# A minibinder against a bacterial zeta toxin domain

The surface this binder covers, on a bacterial zeta toxin domain-containing protein, is made of helices and loops rich in lysine and arginine. Their side chains offer both a positive tip for pairing and a hydrocarbon stem for packing. A few acidic, polar and nonpolar residues lie among them.

Target sequence: MQLIIFTGLQASGKSTFYKEYFYKLHLRINLDMLKTRHRESLIFSACIESKTKCVIDNTNMSKTDRARYIQQAKTAGFSIISYYFETDLQSTLVRNNLRSGKEKIPEKGVAATLKRLEIPSLDEGFDEIYKVKILGNNEFSIQLIDIKEERNEI

Starting binder, 93 residues: GTEEFFEVLEQFKDAYFSAMDSGILTVDITDEIIDKYANKLVAAVAKNGLTEDDVNEVWDEVADKYEDDFANRHARETLGDLEDDVMAKVRAQ

A model of the two together, with the target as the first chain:
């Protein structure tokens, strides 16, 4: 039983990362696909009840954003793992400017999303926290940056 | 009826995209828009005797009707933040 929560700006490589590392065994929960919190909540609860591994592929910038998933999963005995996608504002703006129409957001909207960032921490209920960097060509750097309590007591 | 609730959601959509298109969309302005329309939506629930199921159906209907408008993740998640605020207040009644 494993819940993965992504944190990162729009166009930070989250969906590509899911596809590379999680698509075979983890159901993807994504608000862009589900469109409402009502639908998201129904699908997420079904994953928890069925003990299905899942990934929350949203921006999840704040502790409040992440808290909506953590308590229910923790009560059900899931491992809860954070993947924090480190992306600077300029890289994100470049990728956003390649978008068209309604999918493109103004630069102030991207900056506003970044200002909401609260870096994931173990006090939220995560067992492990990883940092992810985009290296290019669908390659990623993955670094364990925090882990809950010592596995070895001696 | 759900017509008043639906119409207030359309007003939220118009206010949000007006602020986005004008380039004034900050965290504070986004939160002000959410608070203003959350209060109007909660009032519409009480006034029209709407159930939580009625309200959830309208959330899904508006999200589907305006899916192209809410195609970017900032807009989608802002609508989700409004939904969370409204539903928390509705459940507290």
């Amino acid at each position: 039983m494993q819940l993965i929560i992504f944190t990162g700006l729009q166009a930070s490589g989250k969906s590509t990362f899911y596809k590379e590392y999680f698509y075979k065994l983890h159901l993807r929960i994504n608000l862009d696909m589900l469109k409402t919190r009502h639908r998201e909540s129904l699908i997420f609860s079904a994953c928890i009840e069925s003990k299905t591994k899942c990934v929350i592929d949203n921006t999840n910038m704040s502790k409040t954003d992440r808290a909506r998933y953590i308590q229910q999963a923790k009560t059900a005995g899931f491992s809860i793992i954070s993947y924090y996608f480190e992306t600077d504002l300029q890289s994100t703006l470049v990728r956003n400017n390649l978008r068209s129409g309604k999918e493109k957001i103004p630069e102030k909207g991207v900056a506003a999303t970044l200002k909401r960032l609260e870096i994931p921490s173990l006090d939220e209920g995560f067992d492990e926290i990883y940092k992810v960097k985009i290296l290019g060509n669908n390659e990623f750097s993955i670094q364990l940056i925090d882990i809950k309590e010592e596995r070895n007591e001696i | 009826g759900t017509e008043e609730f639906f119409e207030v959601l359309e007003q939220f959509k118009d206010a949000y995209f007006s602020a986005m298109d004008s380039g004034i969309l900050t965290v504070d302005i986004t939160d002000e828009i959410i608070d203003k329309y959350a209060n109007k939506l909660v009032a519409a629930v009480a006034k029209n005797g709407l159930t939580e199921d009625d309200v959830n159906e309208v959330w899904d209907e508006v999200a589907d009707k305006y899916e192209d408008d809410f195609a970017n993740r900032h807009a989608r998640e802002t609508l989700g933040d409004l939904e969370d605020d409204v539903m928390a207040k509705v459940r507290a009644q």

At the outset, binder helix 3 lies along target Lys35 to Arg39, and the following loop meets target Lys102 and Ile105. Helix 4 reaches target Gln10, Thr59 and Arg37, while the region joining helices 1 and 2 touches target Pro106, Lys108 and Ala112.

All structures and binding outcomes described here are computed, and none is measured. Each variant is made from the working design, the best so far, and compared with it.

1. T26F+D69Q+E77T. Computed binding goes down sharply. The variant cannot be placed reliably on the target, so its contacts are unknown. In the starting binder, Thr26 and Asp69 contribute little contact, whereas Glu77 hydrogen-bonds to both the backbone and side chain of target Thr59. Threonine may be too short to do the same, although its effect is not isolated.

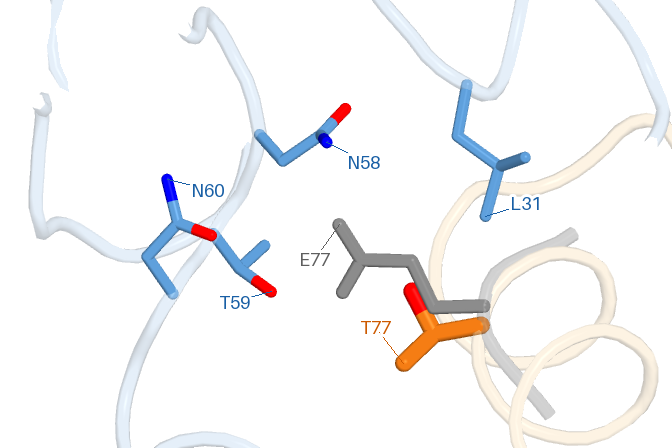
E77T beside target Leu31, Asn58 and Thr59, with the old side chain gray, the new one orange and target residues blue. Throughout, dashed lines are the polar contacts of just the one model drawn; the discussion ignores those that don't recur across predictions.

2. R73E. Predicted affinity is higher. Binder Arg73 forms salt bridges with target Asp32 and Asp57 but lies near the positive charges of target Lys14 and Arg28. Glutamate keeps the packing against target Gln10, Asp32 and Thr59 and pairs with Lys14. Turning that repulsion into attraction apparently outweighs both the lost bridges and the new proximity to a like charge at Asp32. R73E enters the working design.

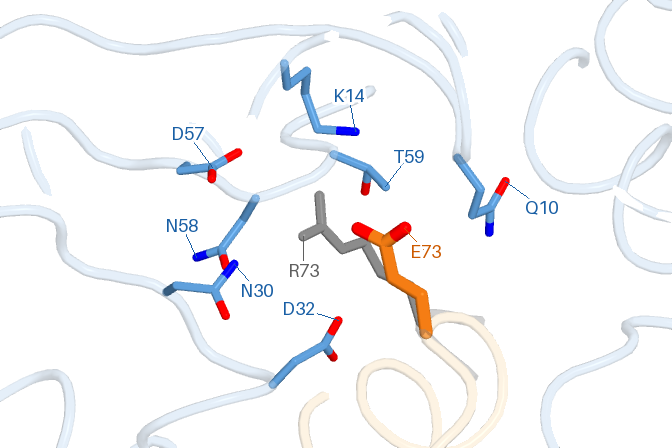
R73E among target Gln10, Lys14, Asp32, Asp57 and Thr59.

3. T26D+D31E+D60Y. This variant is expected to be a weaker binder. Tyrosine at binder position 60 rests against target His38 and Arg39 but lacks the aspartate's hydrogen bonds to target Thr36 and His38 and its salt bridge to Arg39. Binder Glu31, though still acidic, loses the bridge to target Arg116, and binder Asp26 makes no lasting contact. The missing polar interactions are the likely cost.

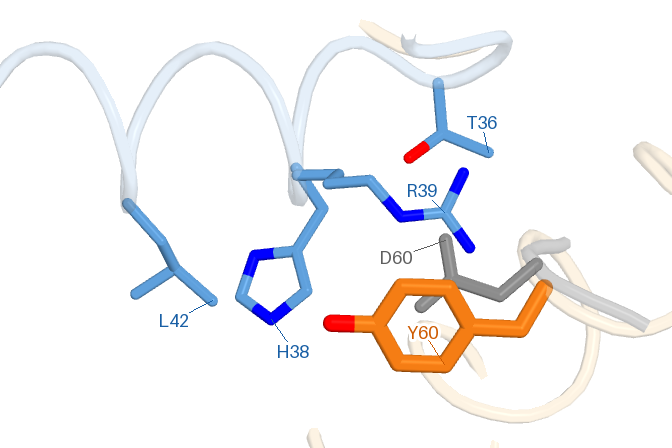
D60Y with target Thr36, His38 and Arg39.

4. A63M+E77Q. The pair is far inferior by the score. Binder Gln77 retains a hydrogen bond to the side chain of target Thr59 but loses the backbone bond and the packing. Binder Met63 touches target Thr36 as well as Lys35, and the bridge from binder Glu73 to target Lys14 disappears. Either the extra bulk or the loss of a charged acceptor could unsettle the fit.

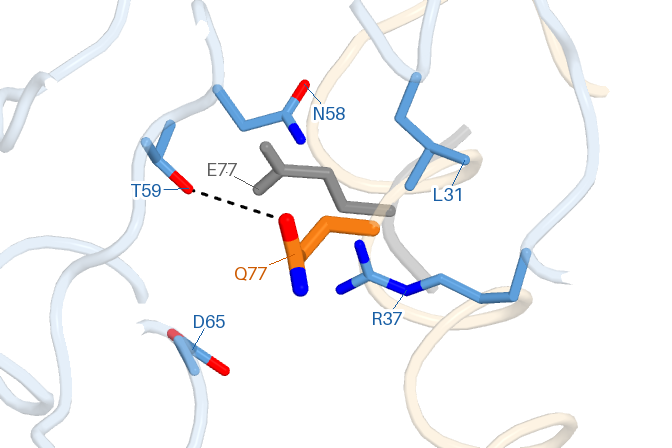
E77Q with target Leu31, Arg37 and Thr59.

5. H74F+G80A+D81Y. Computed binding goes up. Where binder His74 meets only target Gly109, phenylalanine also reaches Ile105 and Ala112, a nonpolar patch suited to its ring. Binder Ala80 adds packing against target Leu31 and Arg37. Binder Tyr81 replaces an acid close to target Asp65 with a hydrogen bond to it, and also lies against target Arg116. Together these gains seem to offset some lost helix 4 contacts, and all three substitutions are kept.

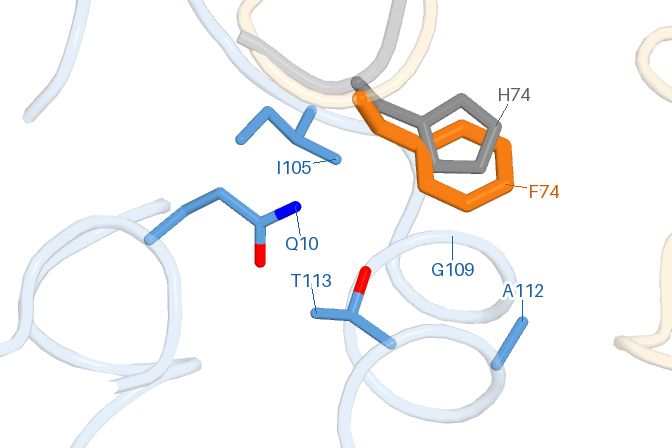
H74F with target Ile105, Gly109 and Ala112.

6. I24N. The substitution is predicted to be harmless, with no clear benefit. Neither isoleucine nor asparagine holds a contact with the target from this binder loop, which fits the lack of change. The working design retains Ile24.

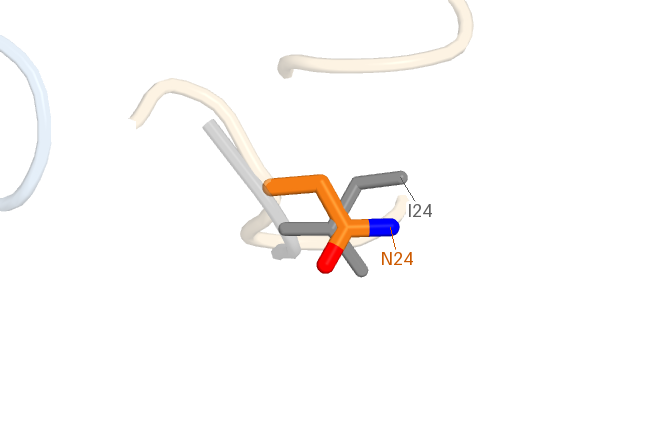
I24N, with no target residue near enough to be drawn.

7. T30I+W59F. The variant is superior by the score. Before and after, binder position 30 only grazes target Arg116, and binder position 59 only grazes target Thr36, so direct contacts do not explain the result. Elsewhere, binder Asp64 gains a salt bridge to target Lys35, and binder Leu25 and Asp68 settle against target Lys108 and Lys102, respectively. A small adjustment of the binder's helices is one possible cause. Both substitutions are carried forward.

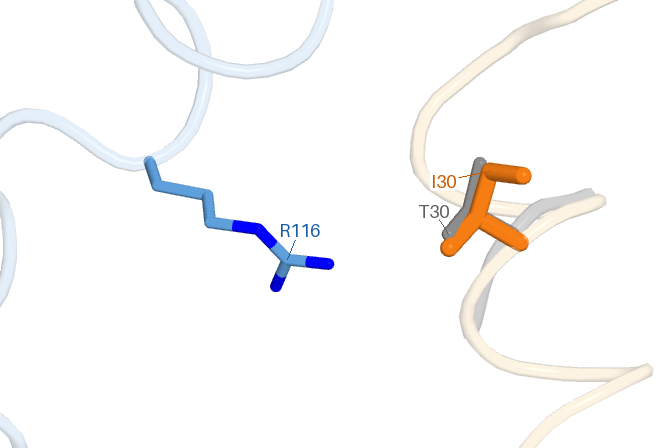
T30I near target Arg116.

8. E73I+E77D. Predicted affinity is lower. Binder Ile73 touches target Gln10 and Ile105 but cannot replace the salt bridge to target Lys14. Binder Asp77 preserves the charge of glutamate, yet is one methylene shorter and loses the hydrogen bonds to target Thr59. The contacts suggest that charge matters at the first position and reach at the second.

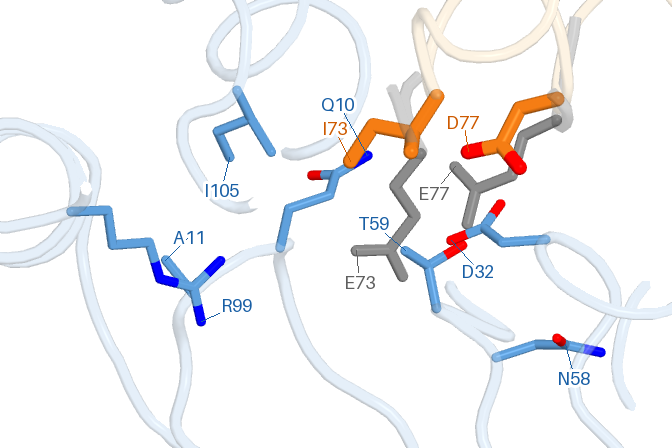
E73I+E77D with target Gln10, Asp32, Thr59 and Ile105.

9. D64Q+E67K+N72H. The combination is predicted to be harmful. In the working design, binder Asp64 pairs with target Lys35 and Arg39, and binder Glu67 with the same lysine. Neither replacement holds a contact, as might be expected when acids facing a basic patch become neutral or positive. Binder His72 touches target Ile105 and Pro106 but lacks the asparagine's backbone hydrogen bond to target Lys102.

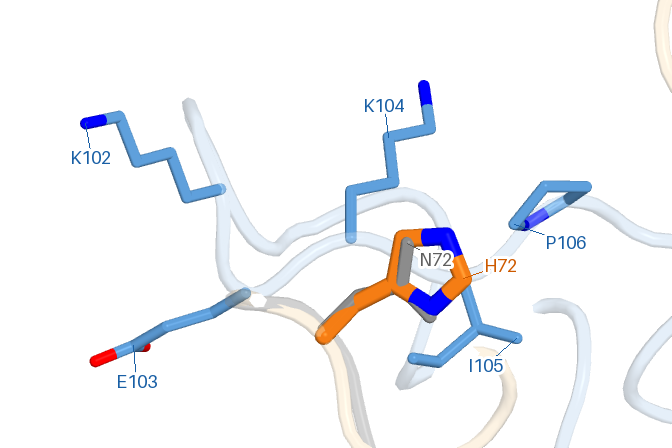
N72H beside the target loop from Lys102 to Pro106.

10. F59L+N72E+R76F. Computed binding goes down. Binder Glu72 loses hold of the target loop, perhaps repelled by target Glu103, and binder Asp68 no longer pairs with target Lys102. Binder Phe76 stays against target Lys35 while exchanging target Leu31 for Asp32, and binder Leu59 remains peripheral. The loosened loop is a plausible cause, though the substitutions cannot be separated.

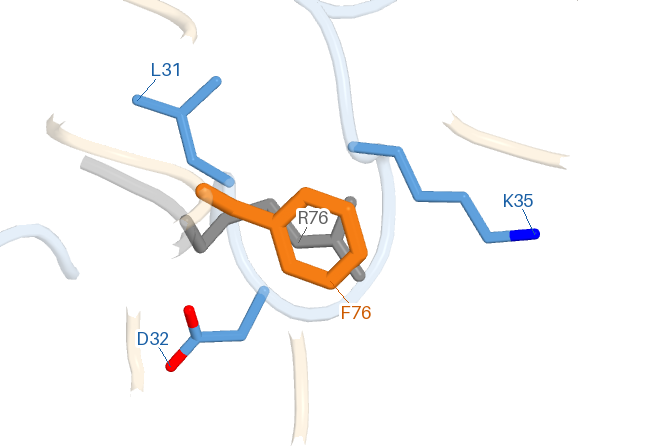
R76F with target Leu31, Asp32 and Lys35.

11. N72W+E73Q. A weaker binder is expected. Despite its size, binder Trp72 finds no stable contact to replace those of asparagine. Binder Gln73 has nearly the shape of glutamate but no charge, and it gives up both the bridge to target Lys14 and the close packing around it. Two adjacent attachments are thus lost together.

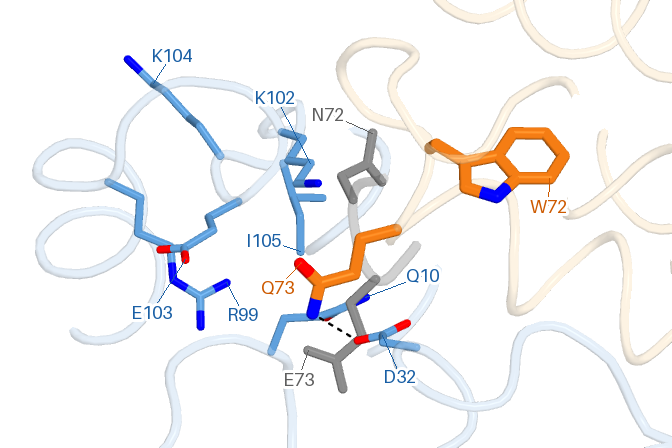
N72W+E73Q with target Gln10, Asp32, Lys102 and Ile105.

12. G23D+D64N+N72M. Predicted affinity is much lower. Binder Asp23 preserves the backbone hydrogen bond to target Lys108. Binder Asn64, however, offers only a hydrogen bond to target Arg39 in place of the aspartate's salt bridges, and binder Met72 leaves target Lys102, Glu103 and Ile105 for Pro106. As in variant 9, positions 64 and 72 change together, so their shares in the decline are unknown.

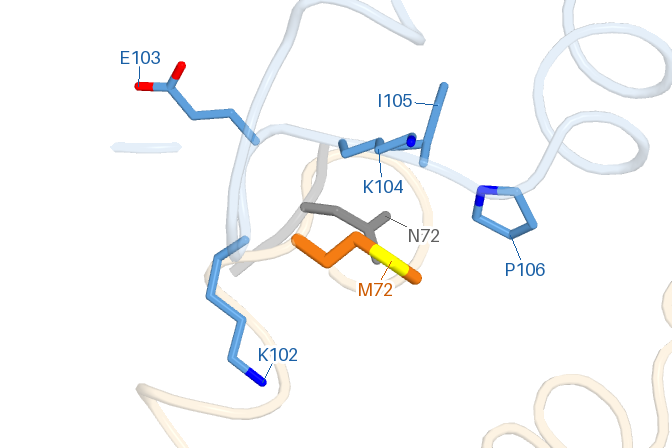
N72M alongside target Lys102, Glu103, Ile105 and Pro106.

13. E73V+E77L+E83W. This set is predicted to be very harmful. No dependable bound arrangement emerges. In the working design, the three glutamates tie helix 4 to target Lys14, to target Thr59, and to the backbone of target Arg37 and His38, respectively. The hydrophobic replacements cannot accept such bonds, which probably leaves the helix poorly anchored.

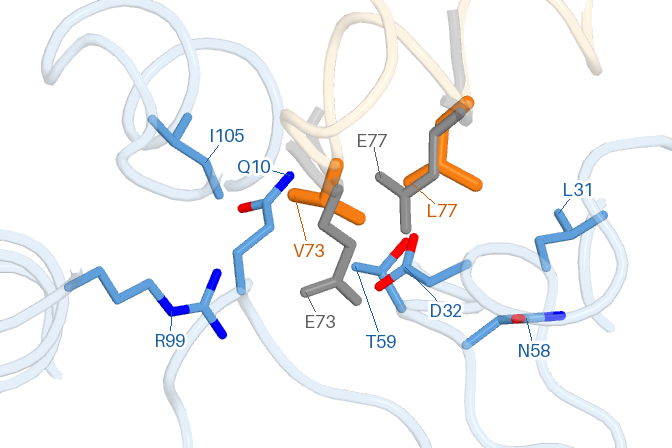
E73V+E77L laid onto the earlier design's pose, near target Gln10, Leu31, Asp32 and Thr59.

14. V27I+A63V+D68E. Computed binding goes down steeply. Each substitution adds only a little bulk, but binder Glu68 loses the salt bridge to target Lys102, and binder Ile27 shifts from target Lys115 toward Ala112. Binder Val63 gains contact with target Thr36, while target Lys35 loses its bridge to binder Asp64 and its packing with binder Glu67. Crowding at position 63 would fit both this result and variant 4, though neither isolates it.

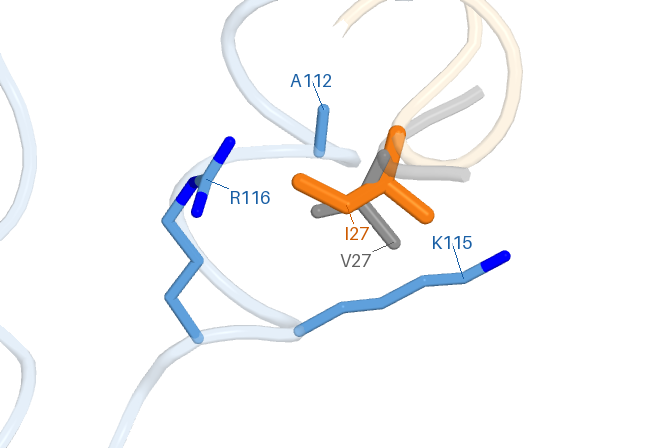
V27I with target Ala112, Lys115 and Arg116.

15. A19F+I24N+T26D. The variant is expected to be a stronger binder. Binder positions 19 and 24, previously without lasting contacts, now make backbone hydrogen bonds to target Lys108, and the Phe19 side chain is placed to shelter that lysine. Binder Ser22 adds further hydrogen bonds to it, while binder Asp26 stays unengaged. Because I24N alone is neutral in variant 6, the gain may depend on Phe19 or on a joint reshaping of the loop. All three substitutions are kept.

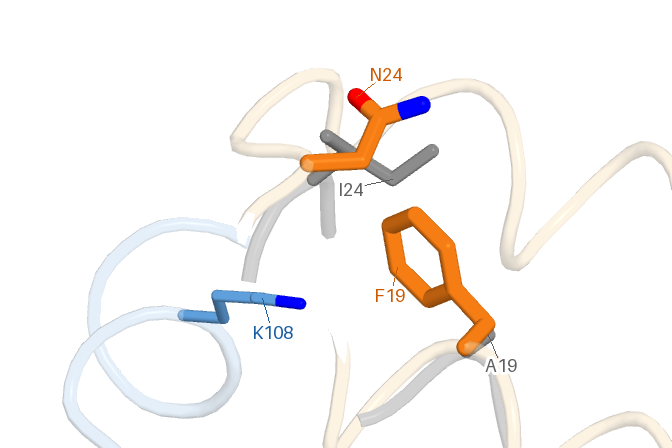
A19F+I24N around target Lys108.

Variant 15 is the best design overall. It carries A19F+I24N+T26D+T30I+W59F+R73E+H74F+G80A+D81Y, its interface is modelled with confidence, and its predicted affinity is far higher than that of the start.

Final sequence: GTEEFFEVLEQFKDAYFSFMDSGNLDVDIIDEIIDKYANKLVAAVAKNGLTEDDVNEVFDEVADKYEDDFANEFARETLAYLEDDVMAKVRAQ

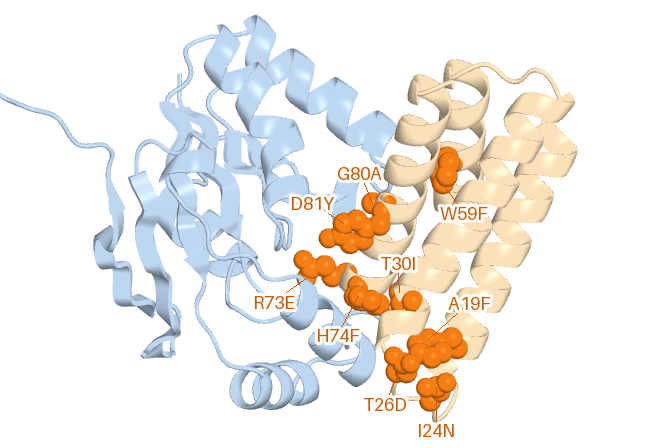
The final complex, with the target pale blue, the binder pale orange and side chains that differ from the start as orange spheres.

Against this target, the predictions favor well-placed acids. On binder helix 3, Asp60, Asp64 and Glu67 serve the patch around target Lys35 and Arg39, and binder Asp68 pairs with target Lys102. On helix 4, Glu73 pairs with target Lys14, Glu77 has the length to hydrogen-bond to target Thr59, and Glu83 and Asp84 hold target Arg37. Only the benefit of Glu73 is shown by a single substitution.

Around these anchors, the favored binder has Phe74 on the nonpolar patch at target Gly109 and Ala112, a small Ala80 against target Arg37, and Tyr81 in place of an acid beside target Asp65. Binder Phe19 and the backbone of the following loop gather around target Lys108, while binder Ile30 and Phe59 may help indirectly. The predictions disfavor removing the anchoring acids or changing their length, enlarging binder Ala63, and replacing binder Asn72 with a longer or bulkier residue, although each of these cautions rests on combined substitutions.